Interviewer: How does a small helical protein cover a patch of oily side chains while also accommodating the charged residues around it? That is the problem at this site on a Fido domain-containing protein from Helicobacter acinonychis.

The target sequence is: MHEIENYRNFIPFILEFLERNRDIDEHLICHFHSVLMRNTLPDFGKFKNTYNEIIGAKKPTASPAMVQPRINDLCLKIQNDLALKLSNEEKLKKIAEHHIEFEEIHPFSDGNGRTGRALMFYQTIQYNLTPFL

The starting minibinder is: MNLKEFFQLYSDFFAGLIEMLKKNGSYEKVLEMLENGDSADEIEKVIEPVREEAEKEGDRKVIALADLLLNFAAL

This is the structural model for those sequences.
């Protein structure tokens, strides 16, 4: 089913964390990955322990040793940007920039796309973008 | 404002995605689907060739724009 390859079946789960006003941090990212991937991937919820590559990418992904510090830095950016006074266009730009950086890091052995999209959904609601549609 | 109107209002932000959709010949179809409120899964199938081309070119910005549009379609 298409739903196994995407985060959208897990929207009710994601909304529970939003209701609790949880910041995106390492623990939230790994927990989302575990829920999205636990029936598919043996190392669900755990950062990669070997190099991986994105086919066609011009830059290497983060080495396993650098995943945790780079993810922690990204999470701090995401949290700090939420406190800024931004226009809707600026919010959209931030969400896209965070997504690009997450995928550049590529922290998991698989499921990076699904996890990144779930985090993008989370940020869209954190920025209160949905009521303006 | 429906999702088609939103997409057009922020067309400067979405410009890279729009350019690739026009090149692929799928832009008008995507607009129609956004107007009709088609599901994110249905829209994703139409956008997927553009996402695949962007991956081959290493264009992470277009990929992020496509994912963001699909994100709004899922709301």
């Amino acid at each position: 089913m298409h739903e196994i390859e995407n985060y959208r079946n897990f929207i009710p789960f994601i909304l529970e964390f939003l209701e609790r006003n949880r910041d995106i941090d390492e623990h939230l990212i790994c927990h989302f990955h575990s829920v999205l991937m636990r029936n598919t991937l043996p190392d669900f919820g755990k950062f990669k322990n070997t190099y991986n590559e994105i086919i066609g990418a011009k830059k290497p992904t983060a080495s396993p040793a650098m995943v945790q510090p780079r993810i922690n830095d990204l999470c701090l950016k995401i949290q700090n940007d939420l406190a800024l006074k931004l226009s809707n266009e600026e919010k959209l730009k931030k969400i896209a920039e965070h997504h690009i950086e997450f995928e550049e890091i590529h922290p998991f052995s698989d499921g990076n796309g699904r996890t990144g999209r779930a985090l993008m959904f989370y940020q869209t609601i954190q920025y209160n973008l949905t009521p303006f549609l | 404002m429906n999702l088609k109107e939103f997409f057009q209002l922020y067309s400067d932000f979405f410009a890279g995605l729009i350019e690739m959709l026009k090149k692929n010949g799928s832009y008008e179809k995507v607009l129609e689907m956004l107007e009709n409120g088609d599901s994110a899964d249905e829209i994703e199938k139409v956008i997927e060739p553009v996402r695949e081309e962007a991956e081959k070119e290493g264009d992470r910005k277009v990929i992020a724009l496509a994912d963001l549009l699909l994100n709004f379609a899922a709301l």

Designer: Every structure and binding outcome here is computed, not measured. The binder's fourth helix lies across the target's helices, with its first helix beside target Leu92 and its third reaching target Arg8. All edits are to the binder, and each variant is compared with the working design, initially this one.

Interviewer: What does Tyr10Phe/Lys56Val do?

Designer: It is predicted to weaken binding greatly. Without its hydroxyl, the first-helix ring keeps target Glu89 but trades Leu92 for Phe132. Position 56 remains marginal, while binder Asn71 loses its hydrogen bond to target Thr124.

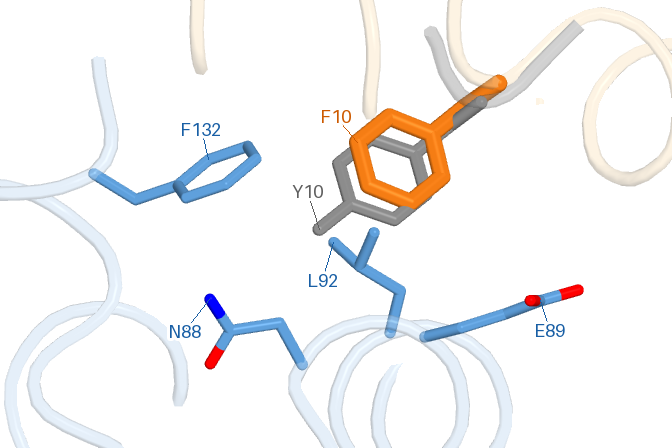
Tyr10Phe near target Glu89, Leu92 and Phe132, with the old side chain gray, the new one orange and target residues blue. The close-ups each come from a single predicted structure, whose polar contacts are dashed; the discussion ignores those that don't recur across predictions.

Interviewer: And Tyr10Val/Lys45Met?

Designer: Predicted binding is far weaker, with no reliable pose. Valine may be too short to replace the ring against target Glu89 and Leu92, and methionine cannot reproduce the hydrogen bond from third-helix Lys45 to target His2.

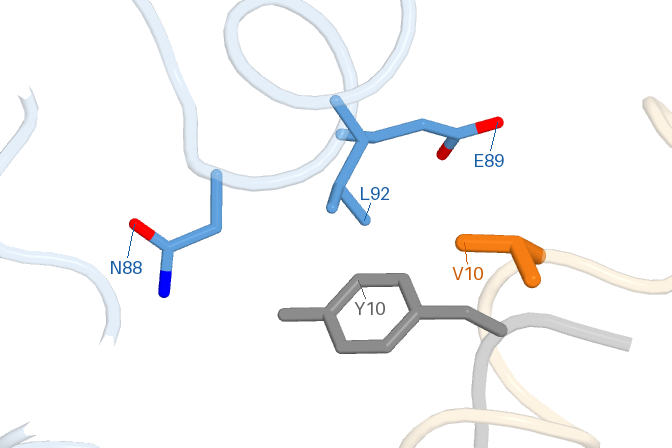
Tyr10Val laid onto the earlier design's pose, near target Asn88, Glu89 and Leu92.

Interviewer: What about Lys45Ala/Glu57Met?

Designer: That underperforms in silico. Alanine gives up both packing and hydrogen bonding with target His2, a plausible cost, since position 57 only brushes the target either way.

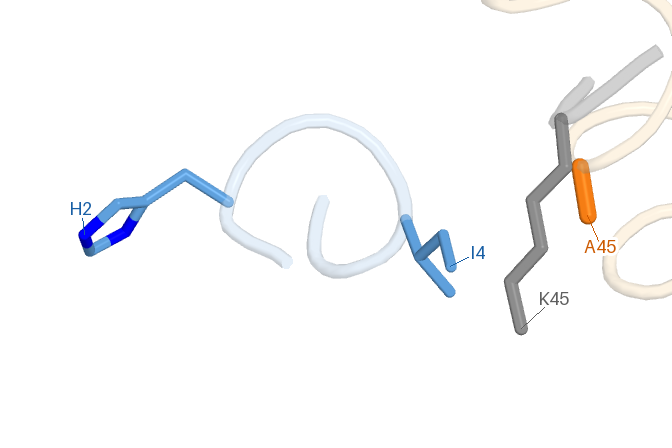
Lys45Ala beside target His2 and Ile4.

Interviewer: How does Tyr10Phe/Glu44Ser fare?

Designer: It is predicted to impair binding severely. The ring retains its partners and adds target Phe132. However, short, neutral serine on the third helix loses glutamate's salt bridge to target Arg8 and hydrogen bond to Asn6, which may outweigh that gain.

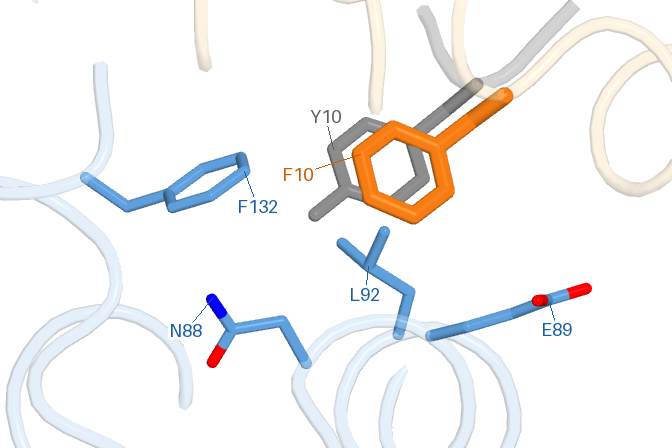
Tyr10Phe among target Asn88, Glu89, Leu92 and Phe132.

Interviewer: And Met1Glu/Phe72Tyr?

Designer: This variant is predicted to bind more weakly. Phe72, on the fourth helix, nestles among target Leu92, Thr124, Leu129 and Leu133. Tyrosine hydrogen-bonds to that Leu129's backbone but leaves Leu92, perhaps a poor exchange in an oily pocket. Position 1 stays peripheral.

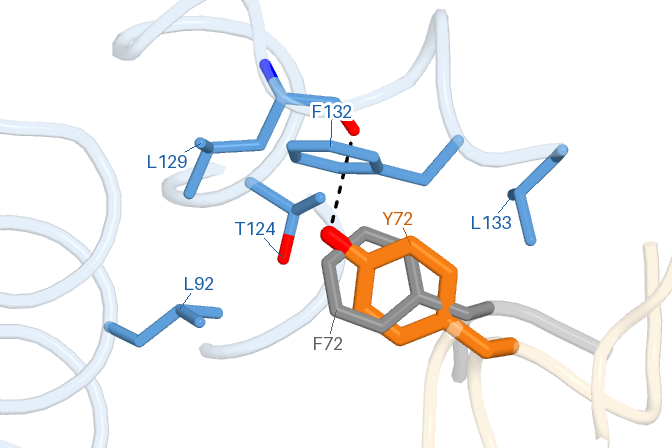
Phe72Tyr among target Leu92, Thr124, Leu129 and Leu133.

Interviewer: What happens with Asp12Gly/Lys61Thr?

Designer: It outperforms in silico and becomes the working design, so both edits carry forward. Position 12 has no lasting target contact, and position 61 grazes target Ile100 before and after. The contacts don't explain the gain.

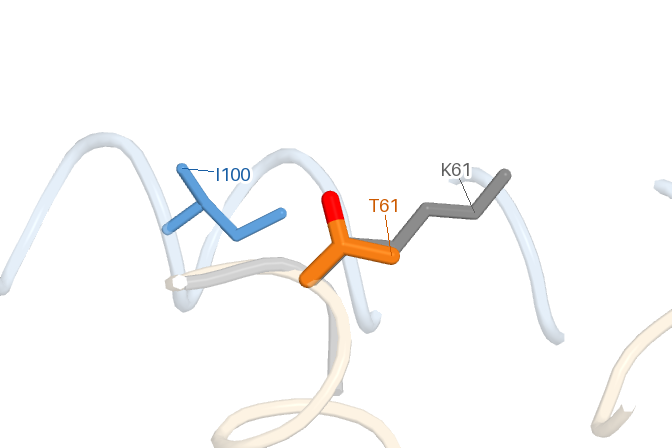
Lys61Thr beside target Ile100.

Interviewer: From there, Arg60Glu/Asp67Leu?

Designer: Predicted binding weakens sharply, and the pose becomes uncertain. Both sit on the fourth helix. Arg60 lies against target Ile100 and Glu104, where glutamate could meet repulsion, and leucine cannot make Asp67's hydrogen bond to target His99.

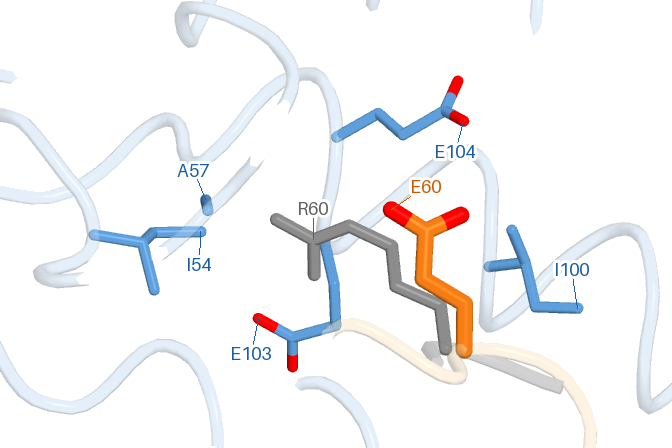
Arg60Glu near target Ile100, Glu103 and Glu104.

Interviewer: What of Asp41Trp/Phe72Leu?

Designer: It underperforms by a wide margin in silico. Tryptophan rests on target His2 instead of pairing with Arg8, and binder Glu44 loses its salt bridge there too. The smaller Leu72 trades target Leu92, Thr124 and Leu129 for Leu133, so two regions suffer together.

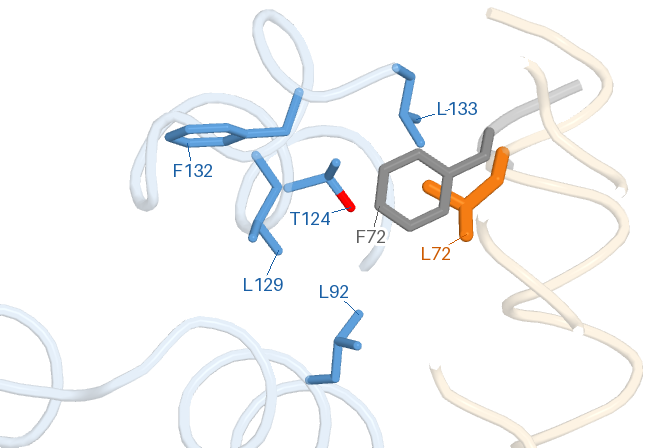
Phe72Leu among target Leu92, Thr124, Leu129 and Leu133.

Interviewer: And Ala64Glu/Asn71Gly?

Designer: The pair is predicted to impair binding greatly, leaving no dependable pose. Ala64 fits against target Ala96 and Ile100, probably a cramped place for a charge. Glycine removes Asn71's packing on target Met120 and Phe121 and may loosen the fourth helix.

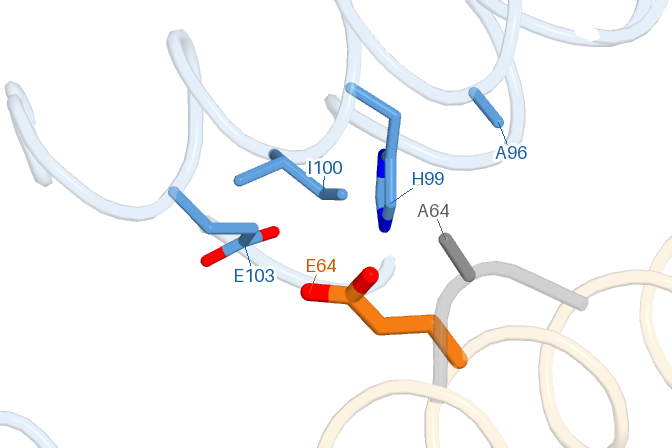
Ala64Glu near target Ala96, His99 and Ile100.

Interviewer: How about Tyr10Asn/Phe72Leu?

Designer: It is predicted to bind far more weakly. Asparagine loses tyrosine's hold on target Asn88, Glu89 and Leu92, while Leu72 only skims Thr124 and Leu133. Removing both rings probably leaves target Leu92 poorly covered.

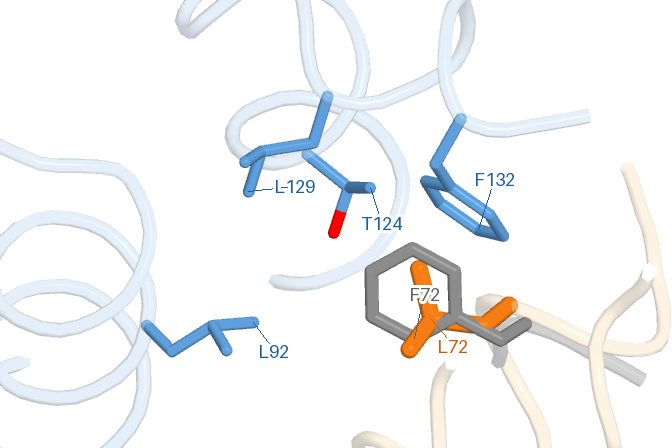
Phe72Leu near target Leu92, Thr124 and Leu129.

Interviewer: And Asp67Glu/Phe72Arg?

Designer: Binding is predicted to weaken drastically, without a trustworthy pose. Arginine brings charge to the oily pocket. Glutamate keeps aspartate's charge, but its extra length may spoil the fit against target His99, Arg117 and Met120.

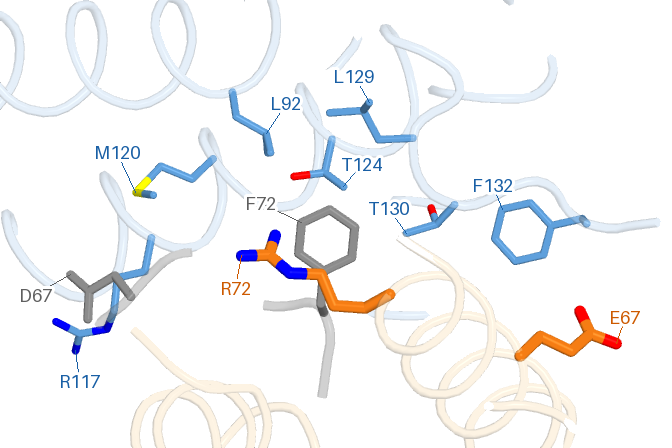
Phe72Arg and Asp67Glu near target Leu92, Arg117, Met120 and Leu129.

Interviewer: What does Thr61Leu/Asn71Phe give?

Designer: It underperforms heavily in silico. Phe71 keeps target Phe121 and swaps Met120 for Tyr7, while Leu61 remains marginal. Binder Asp67 gains a salt bridge to target Arg117, but binder Ala40 and Glu44 lose target Arg8. The added bulk may shift the binder.

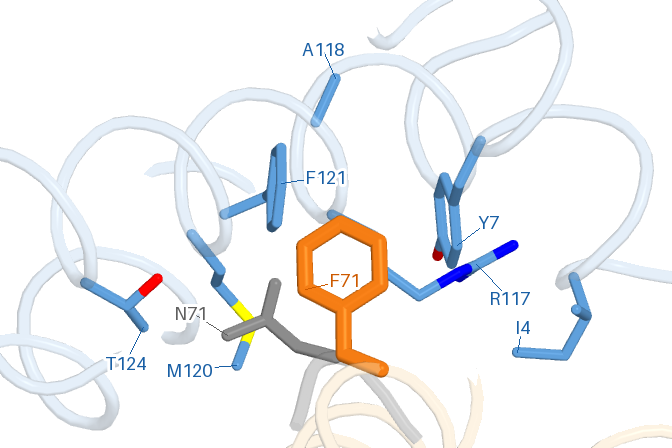
Asn71Phe near target Tyr7, Met120 and Phe121.

Interviewer: And Leu68Trp/Phe72Asn?

Designer: Predicted binding is much weaker, and no pose is convincing. Leu68, on the fourth helix, touches target Leu92 and Met120, where tryptophan may be too large. Small, polar asparagine seems a poor filling for the neighbouring pocket.

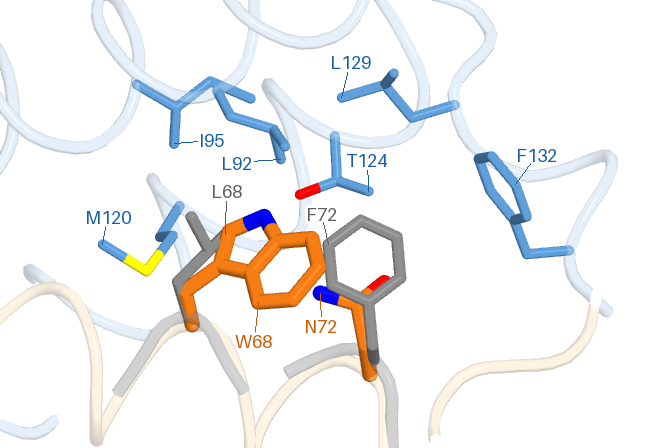
Phe72Asn and Leu68Trp laid onto the earlier design's pose, near target Leu92, Met120 and Leu129.

Interviewer: What about Glu44Met/Glu57Phe?

Designer: These edits are predicted to weaken binding. Methionine still touches target Ile4 but cannot pair with Arg8, and binder Asp41 also loses its salt bridge there. Phe57 finds no consistent partner. Lost charge pairing is a likely contributor.

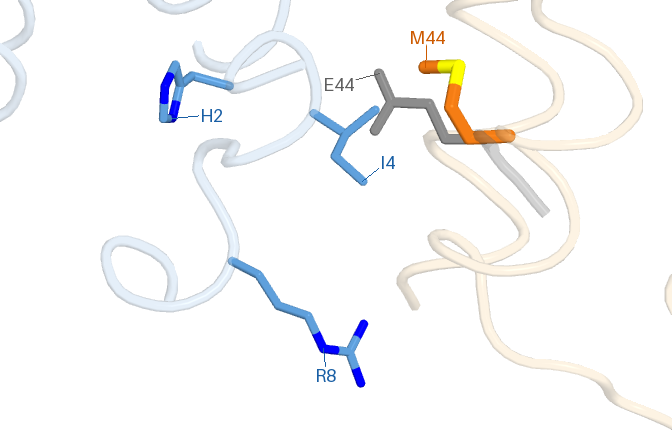
Glu44Met near target His2, Ile4 and Arg8.

Interviewer: And Tyr10Asn/Leu75Met?

Designer: It underperforms in silico. At the binder's tail, methionine keeps target Phe121 and adds Thr124 and Thr130, but Asn10 merely grazes target Leu92. The extra packing apparently doesn't make up for the missing ring.

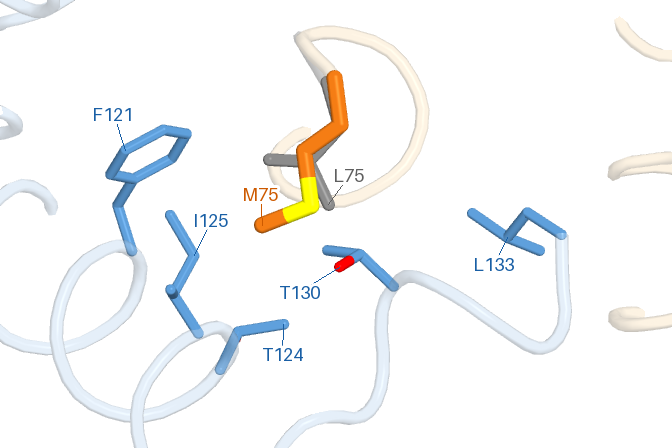
Leu75Met near target Phe121, Thr124 and Thr130.

Interviewer: How does Phe6Arg/Asp41Ser do?

Designer: It is predicted to impair binding severely, with the pose unresolved. A charge replaces the first-helix ring lying on target Leu92 and Phe132, and serine cannot form Asp41's salt bridge to target Arg8. Either could be responsible.

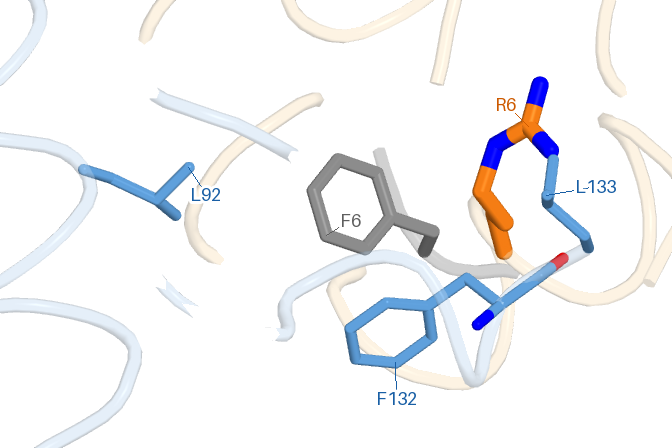
Phe6Arg laid onto the earlier design's pose, near target Leu92, Phe132 and Leu133.

Interviewer: And Ala40Pro/Ala74Ile?

Designer: Predicted binding is essentially unchanged, so the working design stays. Both alanines touch target Arg8. Proline loses that contact, isoleucine moves to target Tyr7, and binder Glu44's salt bridge disappears. New hydrophobic packing may offset the losses.

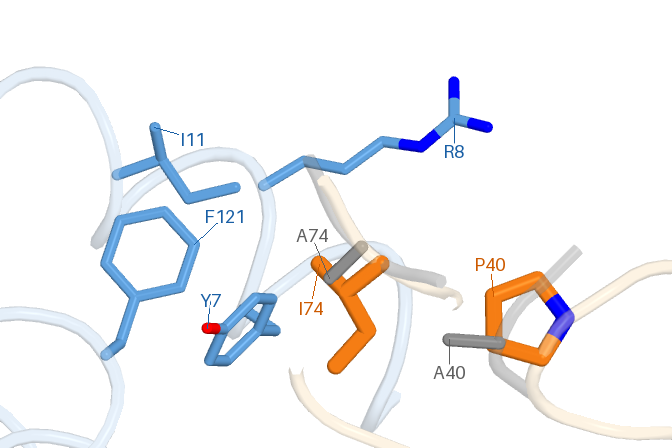
Ala74Ile and Ala40Pro near target Tyr7 and Arg8.

Interviewer: What about Glu55Arg/Leu68Val?

Designer: The variant is predicted to bind more tightly and becomes the working design. Valine keeps target Met120 but releases Leu92, while position 55, on the third helix, still only brushes target Ile55 and Gly56. Binder Phe13 gains target Ala96, and binder Glu44 hydrogen-bonds to target Asn6. A smaller residue at 68 may let the helices settle, though neither edit is tested alone.

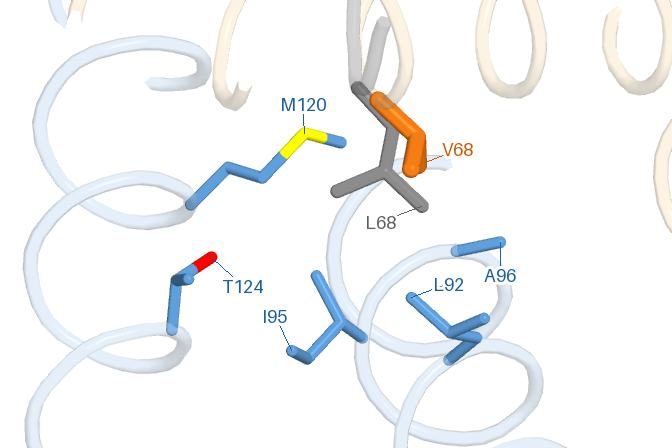
Leu68Val near target Leu92, Ala96 and Met120.

Interviewer: Which design comes out best overall?

Designer: That one, carrying Asp12Gly/Glu55Arg/Lys61Thr/Leu68Val. It outperforms the start in silico, with a confidently predicted interface.

Its sequence is: MNLKEFFQLYSGFFAGLIEMLKKNGSYEKVLEMLENGDSADEIEKVIEPVREEARKEGDRTVIALADVLLNFAAL

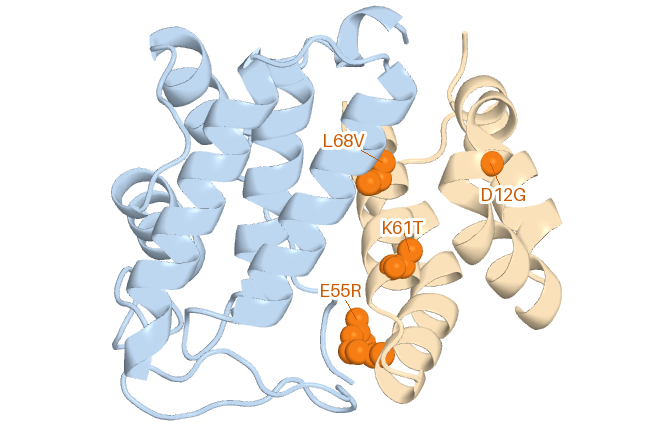
The final complex, with the target pale blue, the binder pale orange and side chains that differ from the start as orange spheres.

Interviewer: So what does this target want from a binder?

Designer: The edits come in pairs, so individual preferences are inferences. The predictions favor aromatic rings around target Leu92: binder Phe6, Tyr10, Phe13 and Phe72. Along the fourth helix they favor compact Ala64 and Val68, with Asp67 hydrogen-bonding to target His99, Asn71 to Thr124, and Arg60 beside Glu104. Binder Asp41 and Glu44 supply acids for target Arg8, although Glu44's salt bridge can vanish without a net predicted cost.

They disfavor shrinking the rings at binder positions 10 and 72, placing charge at 6, 64 or 72, adding bulk at 68 or 71, and replacing the acids at 41 and 44 with neutral side chains.